User: The target is Nucleotide modification associated domain-containing protein.

Target sequence: MSEGHPEFLRILKEMSDLHKKKSADYGVADDIFLNIRQSSDWGVEPWVGAMVRAGDKVVRLKAAASGSELKNEGVEDSLMDLAAYAMIALALYREGKSKNAAN

Starting binder: GKTKEELIAEGLAIARRKLPKKDAEAFANIILEYYKTFGAAVPDTPKAIFGLFLVQVDTMLDNAARGLYEDPEAMRESLLALKKDIEEFFRSQ

The two are predicted to dock like this:
Amino acid sequence: MSEGHPEFLRILKEMSDLHKKKSADYGVADDIFLNIRQSSDWGVEPWVGAMVRAGDKVVRLKAAASGSELKNEGVEDSLMDLAAYAMIALALYREGKSKNAAN
Amino acid sequence: GKTKEELIAEGLAIARRKLPKKDAEAFANIILEYYKTFGAAVPDTPKAIFGLFLVQVDTMLDNAARGLYEDPEAMRESLLALKKDIEEFFRSQ
Repeated sequence: MSEGHPEFLRILKEMSDLHKKKSADYGVADDIFLNIRQSSDWGVEPWVGAMVRAGDKVVRLKAAASGSELKNEGVEDSLMDLAAYAMIALALYREGKSKNAAN
Repeated sequence: GKTKEELIAEGLAIARRKLPKKDAEAFANIILEYYKTFGAAVPDTPKAIFGLFLVQVDTMLDNAARGLYEDPEAMRESLLALKKDIEEFFRSQ
């Protein structure tokens, strides 16, 4: 597909490459998935745990928009993190539905 | 036993004692906004509420590791102290 906004597609590739690099460095699933899955030990669905982390990034971005609390450099990192947590949440949500459907 | 609202209030009181005022307010805002948005999806058990507090603490520890606070090492120490007190409080419930 040659369609779509080029910067959006570039960001998707950047996120894919970063995820692959983290996974390769540990030889297993990256630490963020393992960390978030721990919430099920406490009775919190894993995808919901990812959304709590996403909420933190939204709060940080609100502070940056008001000009008071983040370095300008932190906005891009927070945006990337927010997007990543949403993707992680979707992956964990699908994982839970796939396991329930198989059984 | 204590209600969900009482447990949340107690956990937020611990955060106010352990974190700088600004950061405790940010912590409280995130926890309360989450429950306003997703409250029905979270079990009313101390264990689930405890888990959500810990997820937020771990998120802030990741932020500190990335240098996103004015004094990341001091924030890390405060967050670890907060984590300890939250764990102790919720285990007693």

All structures and binding effects here are computed predictions, not measurements.

Binder Thr59, in helix 3, rests against target Arg53 and Asp56. Assess whether T59E damages binding.

Reply: It doesn't; predicted binding improves. Glu59 forms salt bridges with target Arg53 and Lys57 and a hydrogen bond to Tyr85, which probably outweigh repulsion from nearby Asp56. This variant becomes the reference, the design to build on and compare against.

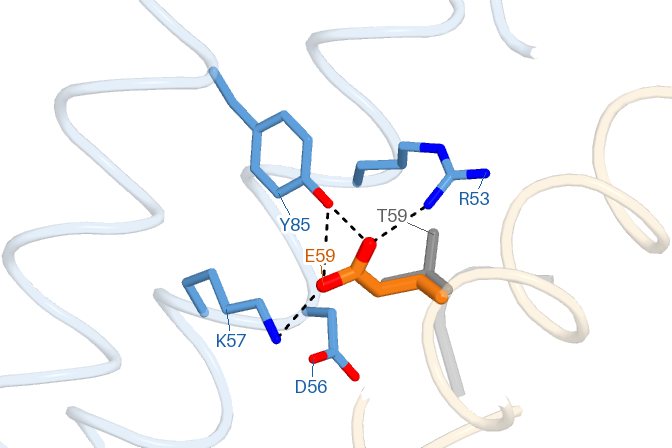
T59E beside target Arg53, Asp56, Lys57 and Tyr85, with the old side chain gray, the new one orange and target residues blue. The close-ups each come from a single predicted structure, whose polar contacts are dashed; only those that persist from model to model count as bonds in the text.

User: Binder Asp62, in helix 3, forms a salt bridge with target Arg53. Sort D62N into stronger, weaker or no change.

Reply: No change is predicted, so Asp62 stays. Asn62 only grazes target Arg53 and Tyr85, but binder Asp58 picks up the salt bridge, which may compensate.

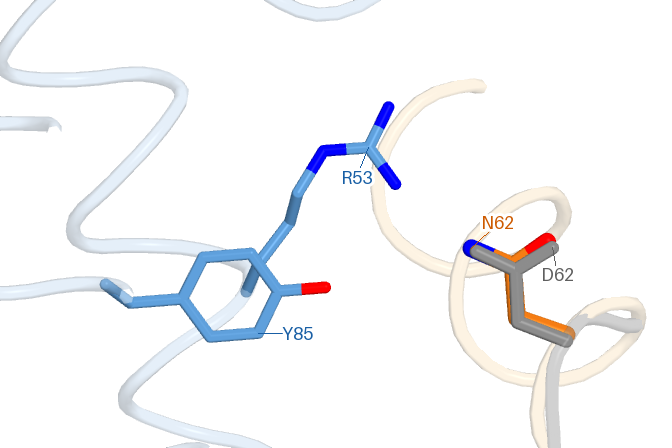
D62N with target Arg53 and Tyr85.

User: Binder Ala48, in helix 3, shares a backbone hydrogen bond with target Trp42. I only have budget for improvements. Does A48T qualify?

Reply: It doesn't; predicted binding is flat. Thr48 keeps that bond, which needs no side-chain atoms, likely explaining the tolerance.

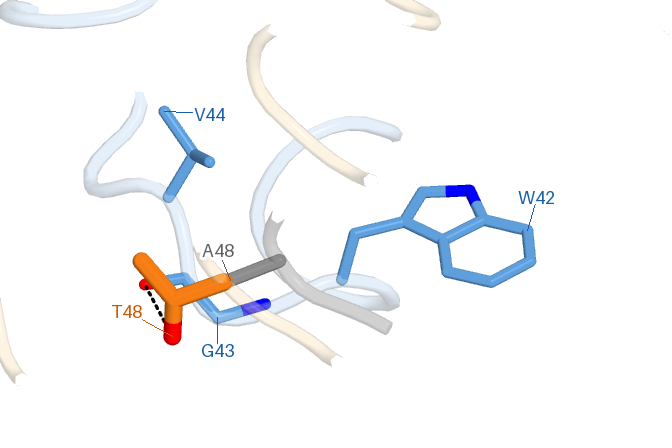
A48T with target Trp42, Gly43 and Val44.

User: Binder Ile30, in helix 2, touches target Asp56 and Val59. Is I30L a gain or a loss?

Reply: Seemingly neither, as modelled, so the reference stands. Leu30 keeps only the Val59 contact, while binder Tyr34 gains a possibly offsetting hydrogen bond to the backbone of target Val52.

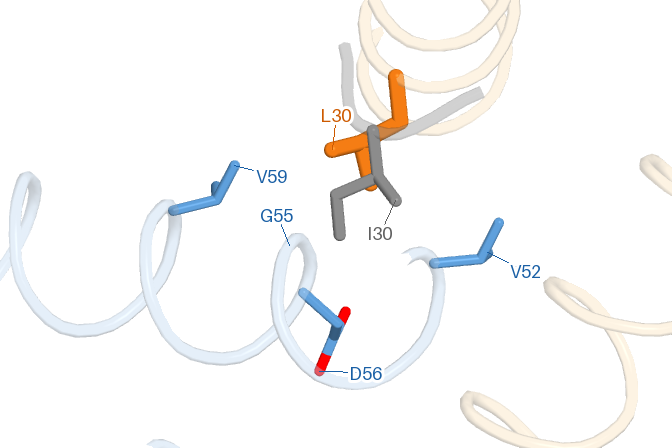
I30L with target Val52, Gly55, Asp56 and Val59.

User: Binder Phe50, in helix 3, just brushes target Trp42. Does F50G damage binding?

Reply: No, predicted binding improves, and F50G joins the reference. Gly50 hardly reaches Trp42 either, but binder Glu87 and Arg91 now lie against it, although Glu59 loses its packing with target Lys57. Removing the bulky ring may let helix 4 approach.

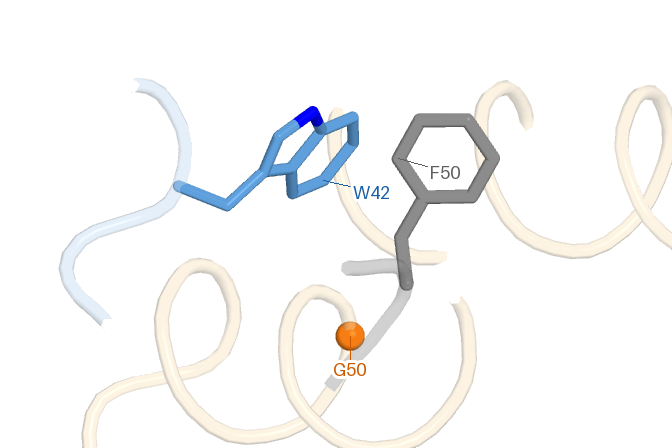
F50G with target Trp42.

User: Binder Leu52, in helix 3, contacts target Val52. Is L52V stronger, weaker or unchanged?

Reply: Stronger, by prediction, and it is carried forward. The valine keeps that contact. Binder Phe38 now meets target Trp47 and Val48, and binder Ala41 reaches Val48 as Tyr34 leaves it. The shorter side chain may let helix 2 settle differently.

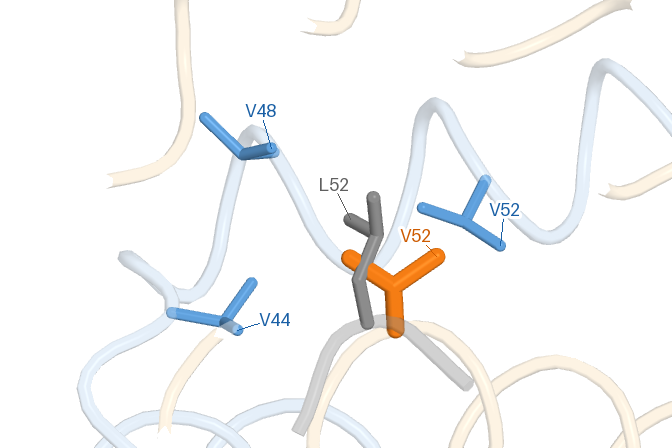
L52V with target Val44, Val48 and Val52.

User: Binder Val55, in helix 3, sits against target Gly49, Val52 and Arg53. Does V55I qualify for my budget?

Reply: It doesn't; computed binding is level. Ile55 adds target Ser39 and Val44 but gives up Arg53, apparently an even trade.

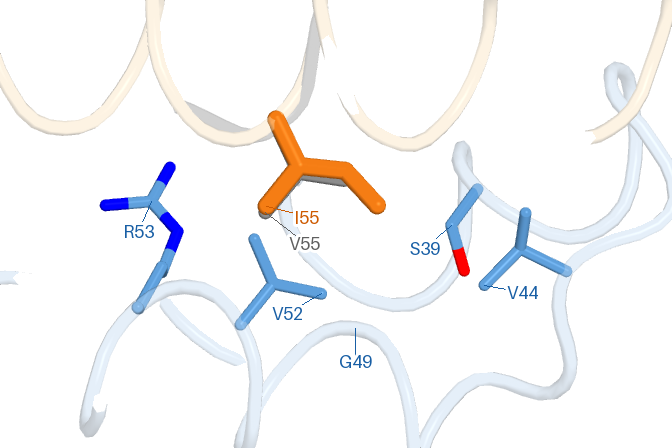
V55I with target Ser39, Val44, Gly49, Val52 and Arg53.

User: Binder Lys4, in helix 1, has no lasting target contact. Is K4A together with that same V55I a gain or a loss?

Reply: A predicted loss, so neither is kept. Ile55 makes the same contacts as before and Ala4 makes no steady ones, but binder Phe38 and Ala41 leave the target's Trp47/Val48 patch. Since V55I alone looks neutral, K4A or the pairing probably acts indirectly.

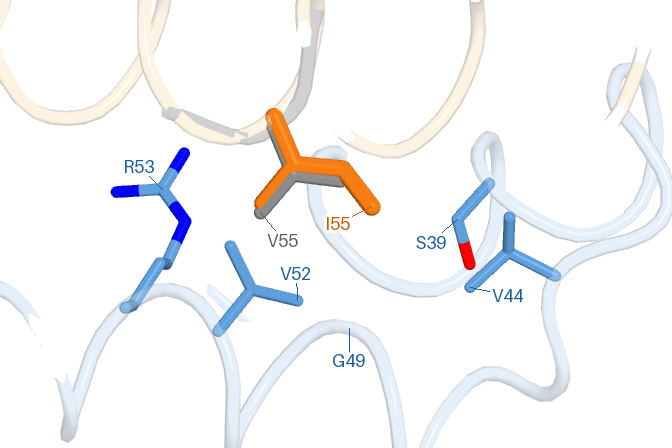
V55I, from the paired variant, with target Ser39, Val44, Gly49, Val52 and Arg53.

User: Binder Leu68, in a loop, skims target Arg60. Assess whether L68Y damages binding.

Reply: It doesn't; predicted binding is stable. Tyr68 lies against target Arg60 and Asn72, but these contacts seem to add little, and Leu68 stays.

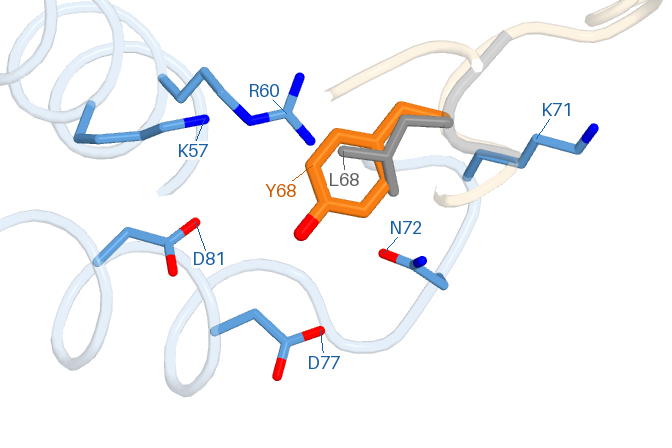
L68Y with target residues including Arg60 and Asn72.

User: Binder Glu59 pairs with target Arg53 and Lys57 and hydrogen-bonds to Tyr85. Which bin fits E59R: stronger, weaker or no change?

Reply: Far weaker, as predicted, and it is dropped. No reliable bound arrangement emerges, plausibly because arginine puts a positive charge beside two others.

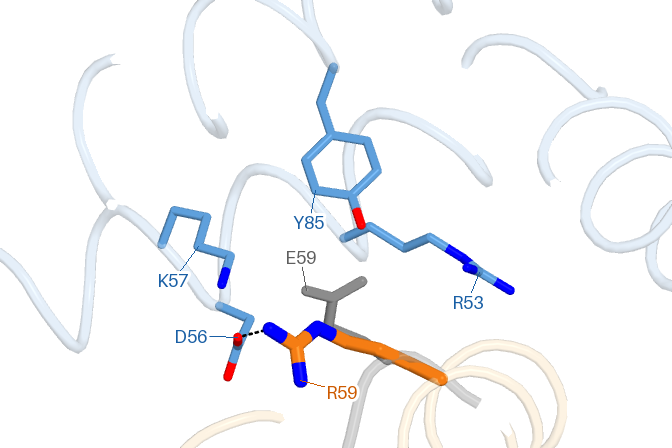
E59R with target Arg53, Asp56, Lys57 and Tyr85.

User: Binder Asp62 still pairs with target Arg53. Does D62W qualify as an improvement?

Reply: It doesn't; predicted binding goes down. Trp62 finds no steady partner, and binder Phe38 loses target Trp47 and Val48. Since asparagine is tolerated, bulk or an uncompensated loss of the salt bridge may be responsible.

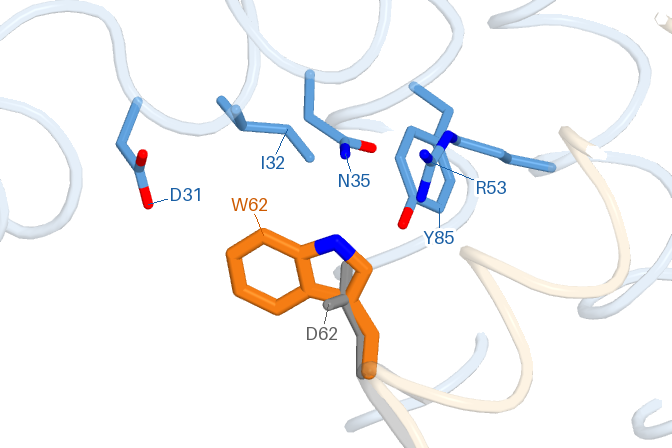
D62W with target Asp31, Ile32, Asn35, Arg53 and Tyr85.

User: Binder Gln56, in helix 3, touches and hydrogen-bonds to target Asp56. Is Q56R a gain or a loss?

Reply: Seemingly a large loss, with no dependable complex predicted, so Gln56 stays. Arginine could pair with aspartate in principle, but may be too long here, or repelled by the target's nearby positive residues.

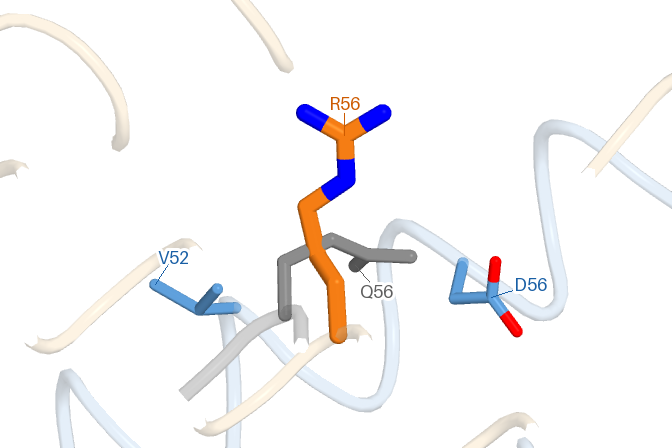
Q56R with target Val52 and Asp56.

User: Binder Val55 contacts target Gly49, Val52 and Arg53, while binder Glu59 engages Arg53, Lys57 and Tyr85. Does V55F with E59V damage binding?

Reply: It does; predicted binding suffers greatly, and both are dropped. Phe55 adds target Ser39 and Val44, while Val59 merely touches Arg53 and Asp56. Binder Asp62 cedes its salt bridge to Asp58, and binder Asn63 loses its bond to target Asp56. Losing glutamate's polar interactions is a plausible cause, but neither substitution is isolated.

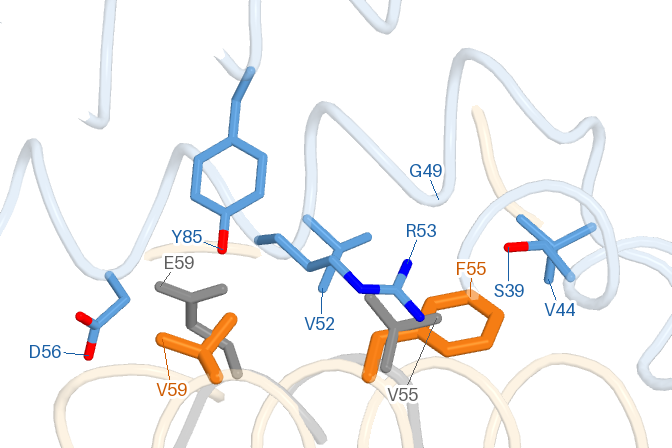
V55F and E59V with target residues including Val52, Arg53, Asp56 and Tyr85.

User: In helix 2, binder Ile30 touches target Asp56 and Val59, and binder Tyr34 touches target Val52. Sort I30V with Y34F: stronger, weaker or no change.

Reply: Stronger in the prediction, so both enter the reference. Val30 adds target Gly55, Phe34 adds target Val48, and binder Asn29 reaches target Val59. The trimmed side chains may fit this largely nonpolar surface better, though neither earns separate credit.

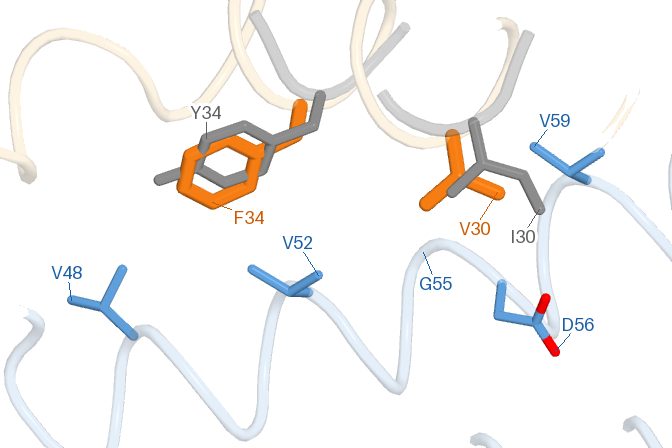
I30V and Y34F with target Val48, Val52, Gly55, Asp56 and Val59.

User: Binder Asn29, in helix 2, now leans on target Val59. Does N29T merit my budget?

Reply: It doesn't; modelled binding is flat. Thr29 keeps the contact, suggesting either small side chain serves.

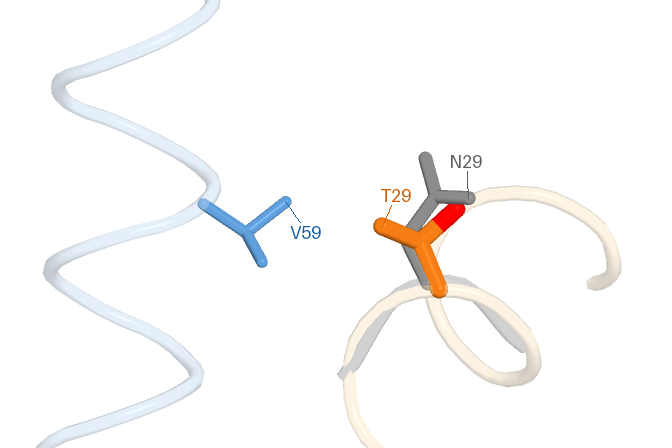
N29T with target Val59.

User: Binder Phe34 covers target Val48 and Val52. Binder Arg66, in helix 3, pairs with target Asp81 near Lys57. Is F34K with R66M a gain or a loss?

Reply: A large predicted loss, so the reference holds. The binder cannot be placed with confidence. Putting charge against valines and removing a salt bridge could both hurt, and their effects cannot be separated.

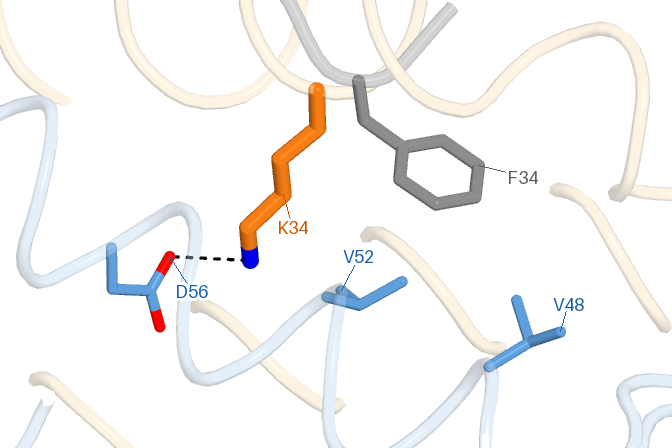
F34K with target Val48, Val52 and Asp56.

User: Binder Gln56 still hydrogen-bonds to target Asp56. Assess whether Q56W damages binding.

Reply: It does; predicted binding falls sharply, and Gln56 stays. Trp56 touches Asp56 without the hydrogen bond, and binder Asn29, Val30 and Glu59 lose some packing. As with arginine, a larger side chain probably fits poorly.

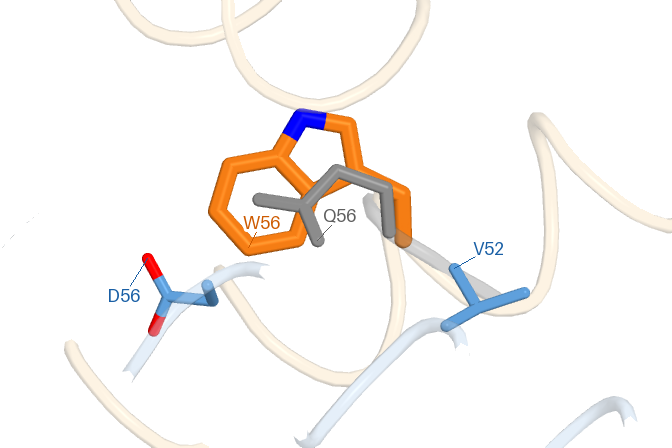
Q56W with target Val52 and Asp56.

User: Binder Val30 contacts target Gly55, Asp56 and Val59. Is V30N stronger, weaker or unchanged?

Reply: Unchanged, as computed, so Val30 stays. Asn30 trades the Asp56 contact for a hydrogen bond to the backbone of target Val52, while binder Asn29 loses target Val59. These changes may cancel.

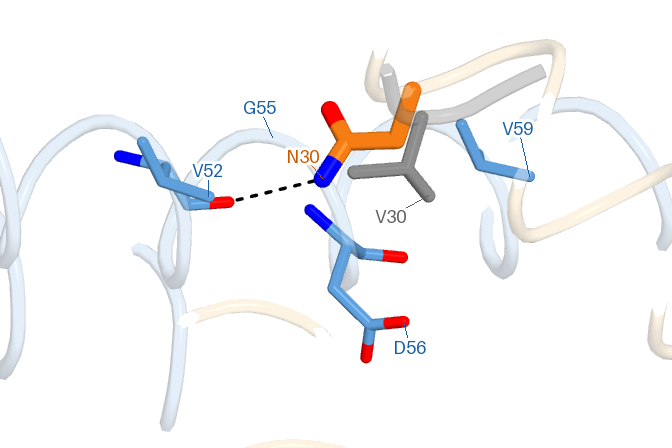
V30N with target Val52, Gly55, Asp56 and Val59.

User: Which design is best overall, and what does this target want?

Reply: The design carrying I30V, Y34F, F50G, L52V and T59E is predicted to bind far better than the start, with a confidently modelled interface.

Its sequence: GKTKEELIAEGLAIARRKLPKKDAEAFANVILEFYKTFGAAVPDTPKAIGGVFLVQVDEMLDNAARGLYEDPEAMRESLLALKKDIEEFFRSQ

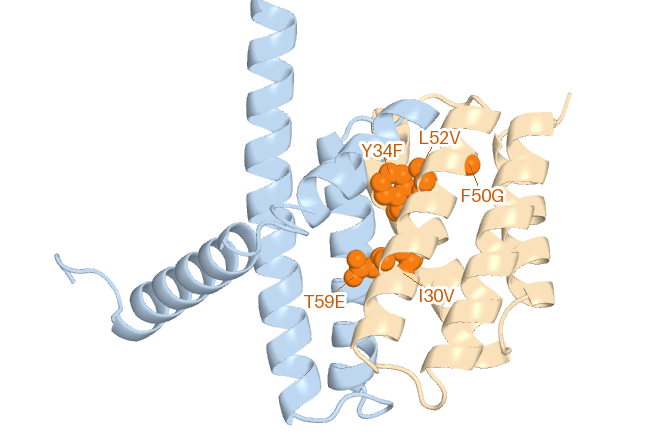
The final complex, with the target pale blue, the binder pale orange and side chains that differ from the start as orange spheres.

On binder helix 3, the predictions favor glutamate at 59, facing target Arg53, Lys57 and Tyr85, and glutamine at 56, bonded to target Asp56. Binder Asp62, Asn63 and Arg66 extend this polar network.

They also favor compact side chains nearby: glycine at 50, valine at 52, and valine or isoleucine at 55. On helix 2, Val30 and Phe34 together suit the target's Val48, Val52 and Val59 surface, with Phe38 and Ala41 adding nonpolar contact. Binder Lys47, Ala48, Leu54, Glu87 and Arg91 surround target Trp42.

The predictions argue against positive charge at 59 and bulky residues at 56 or 62. Lysine at 34, methionine at 66, phenylalanine at 55, valine at 59 and alanine at 4 are also suspect, though each appears only in a paired substitution.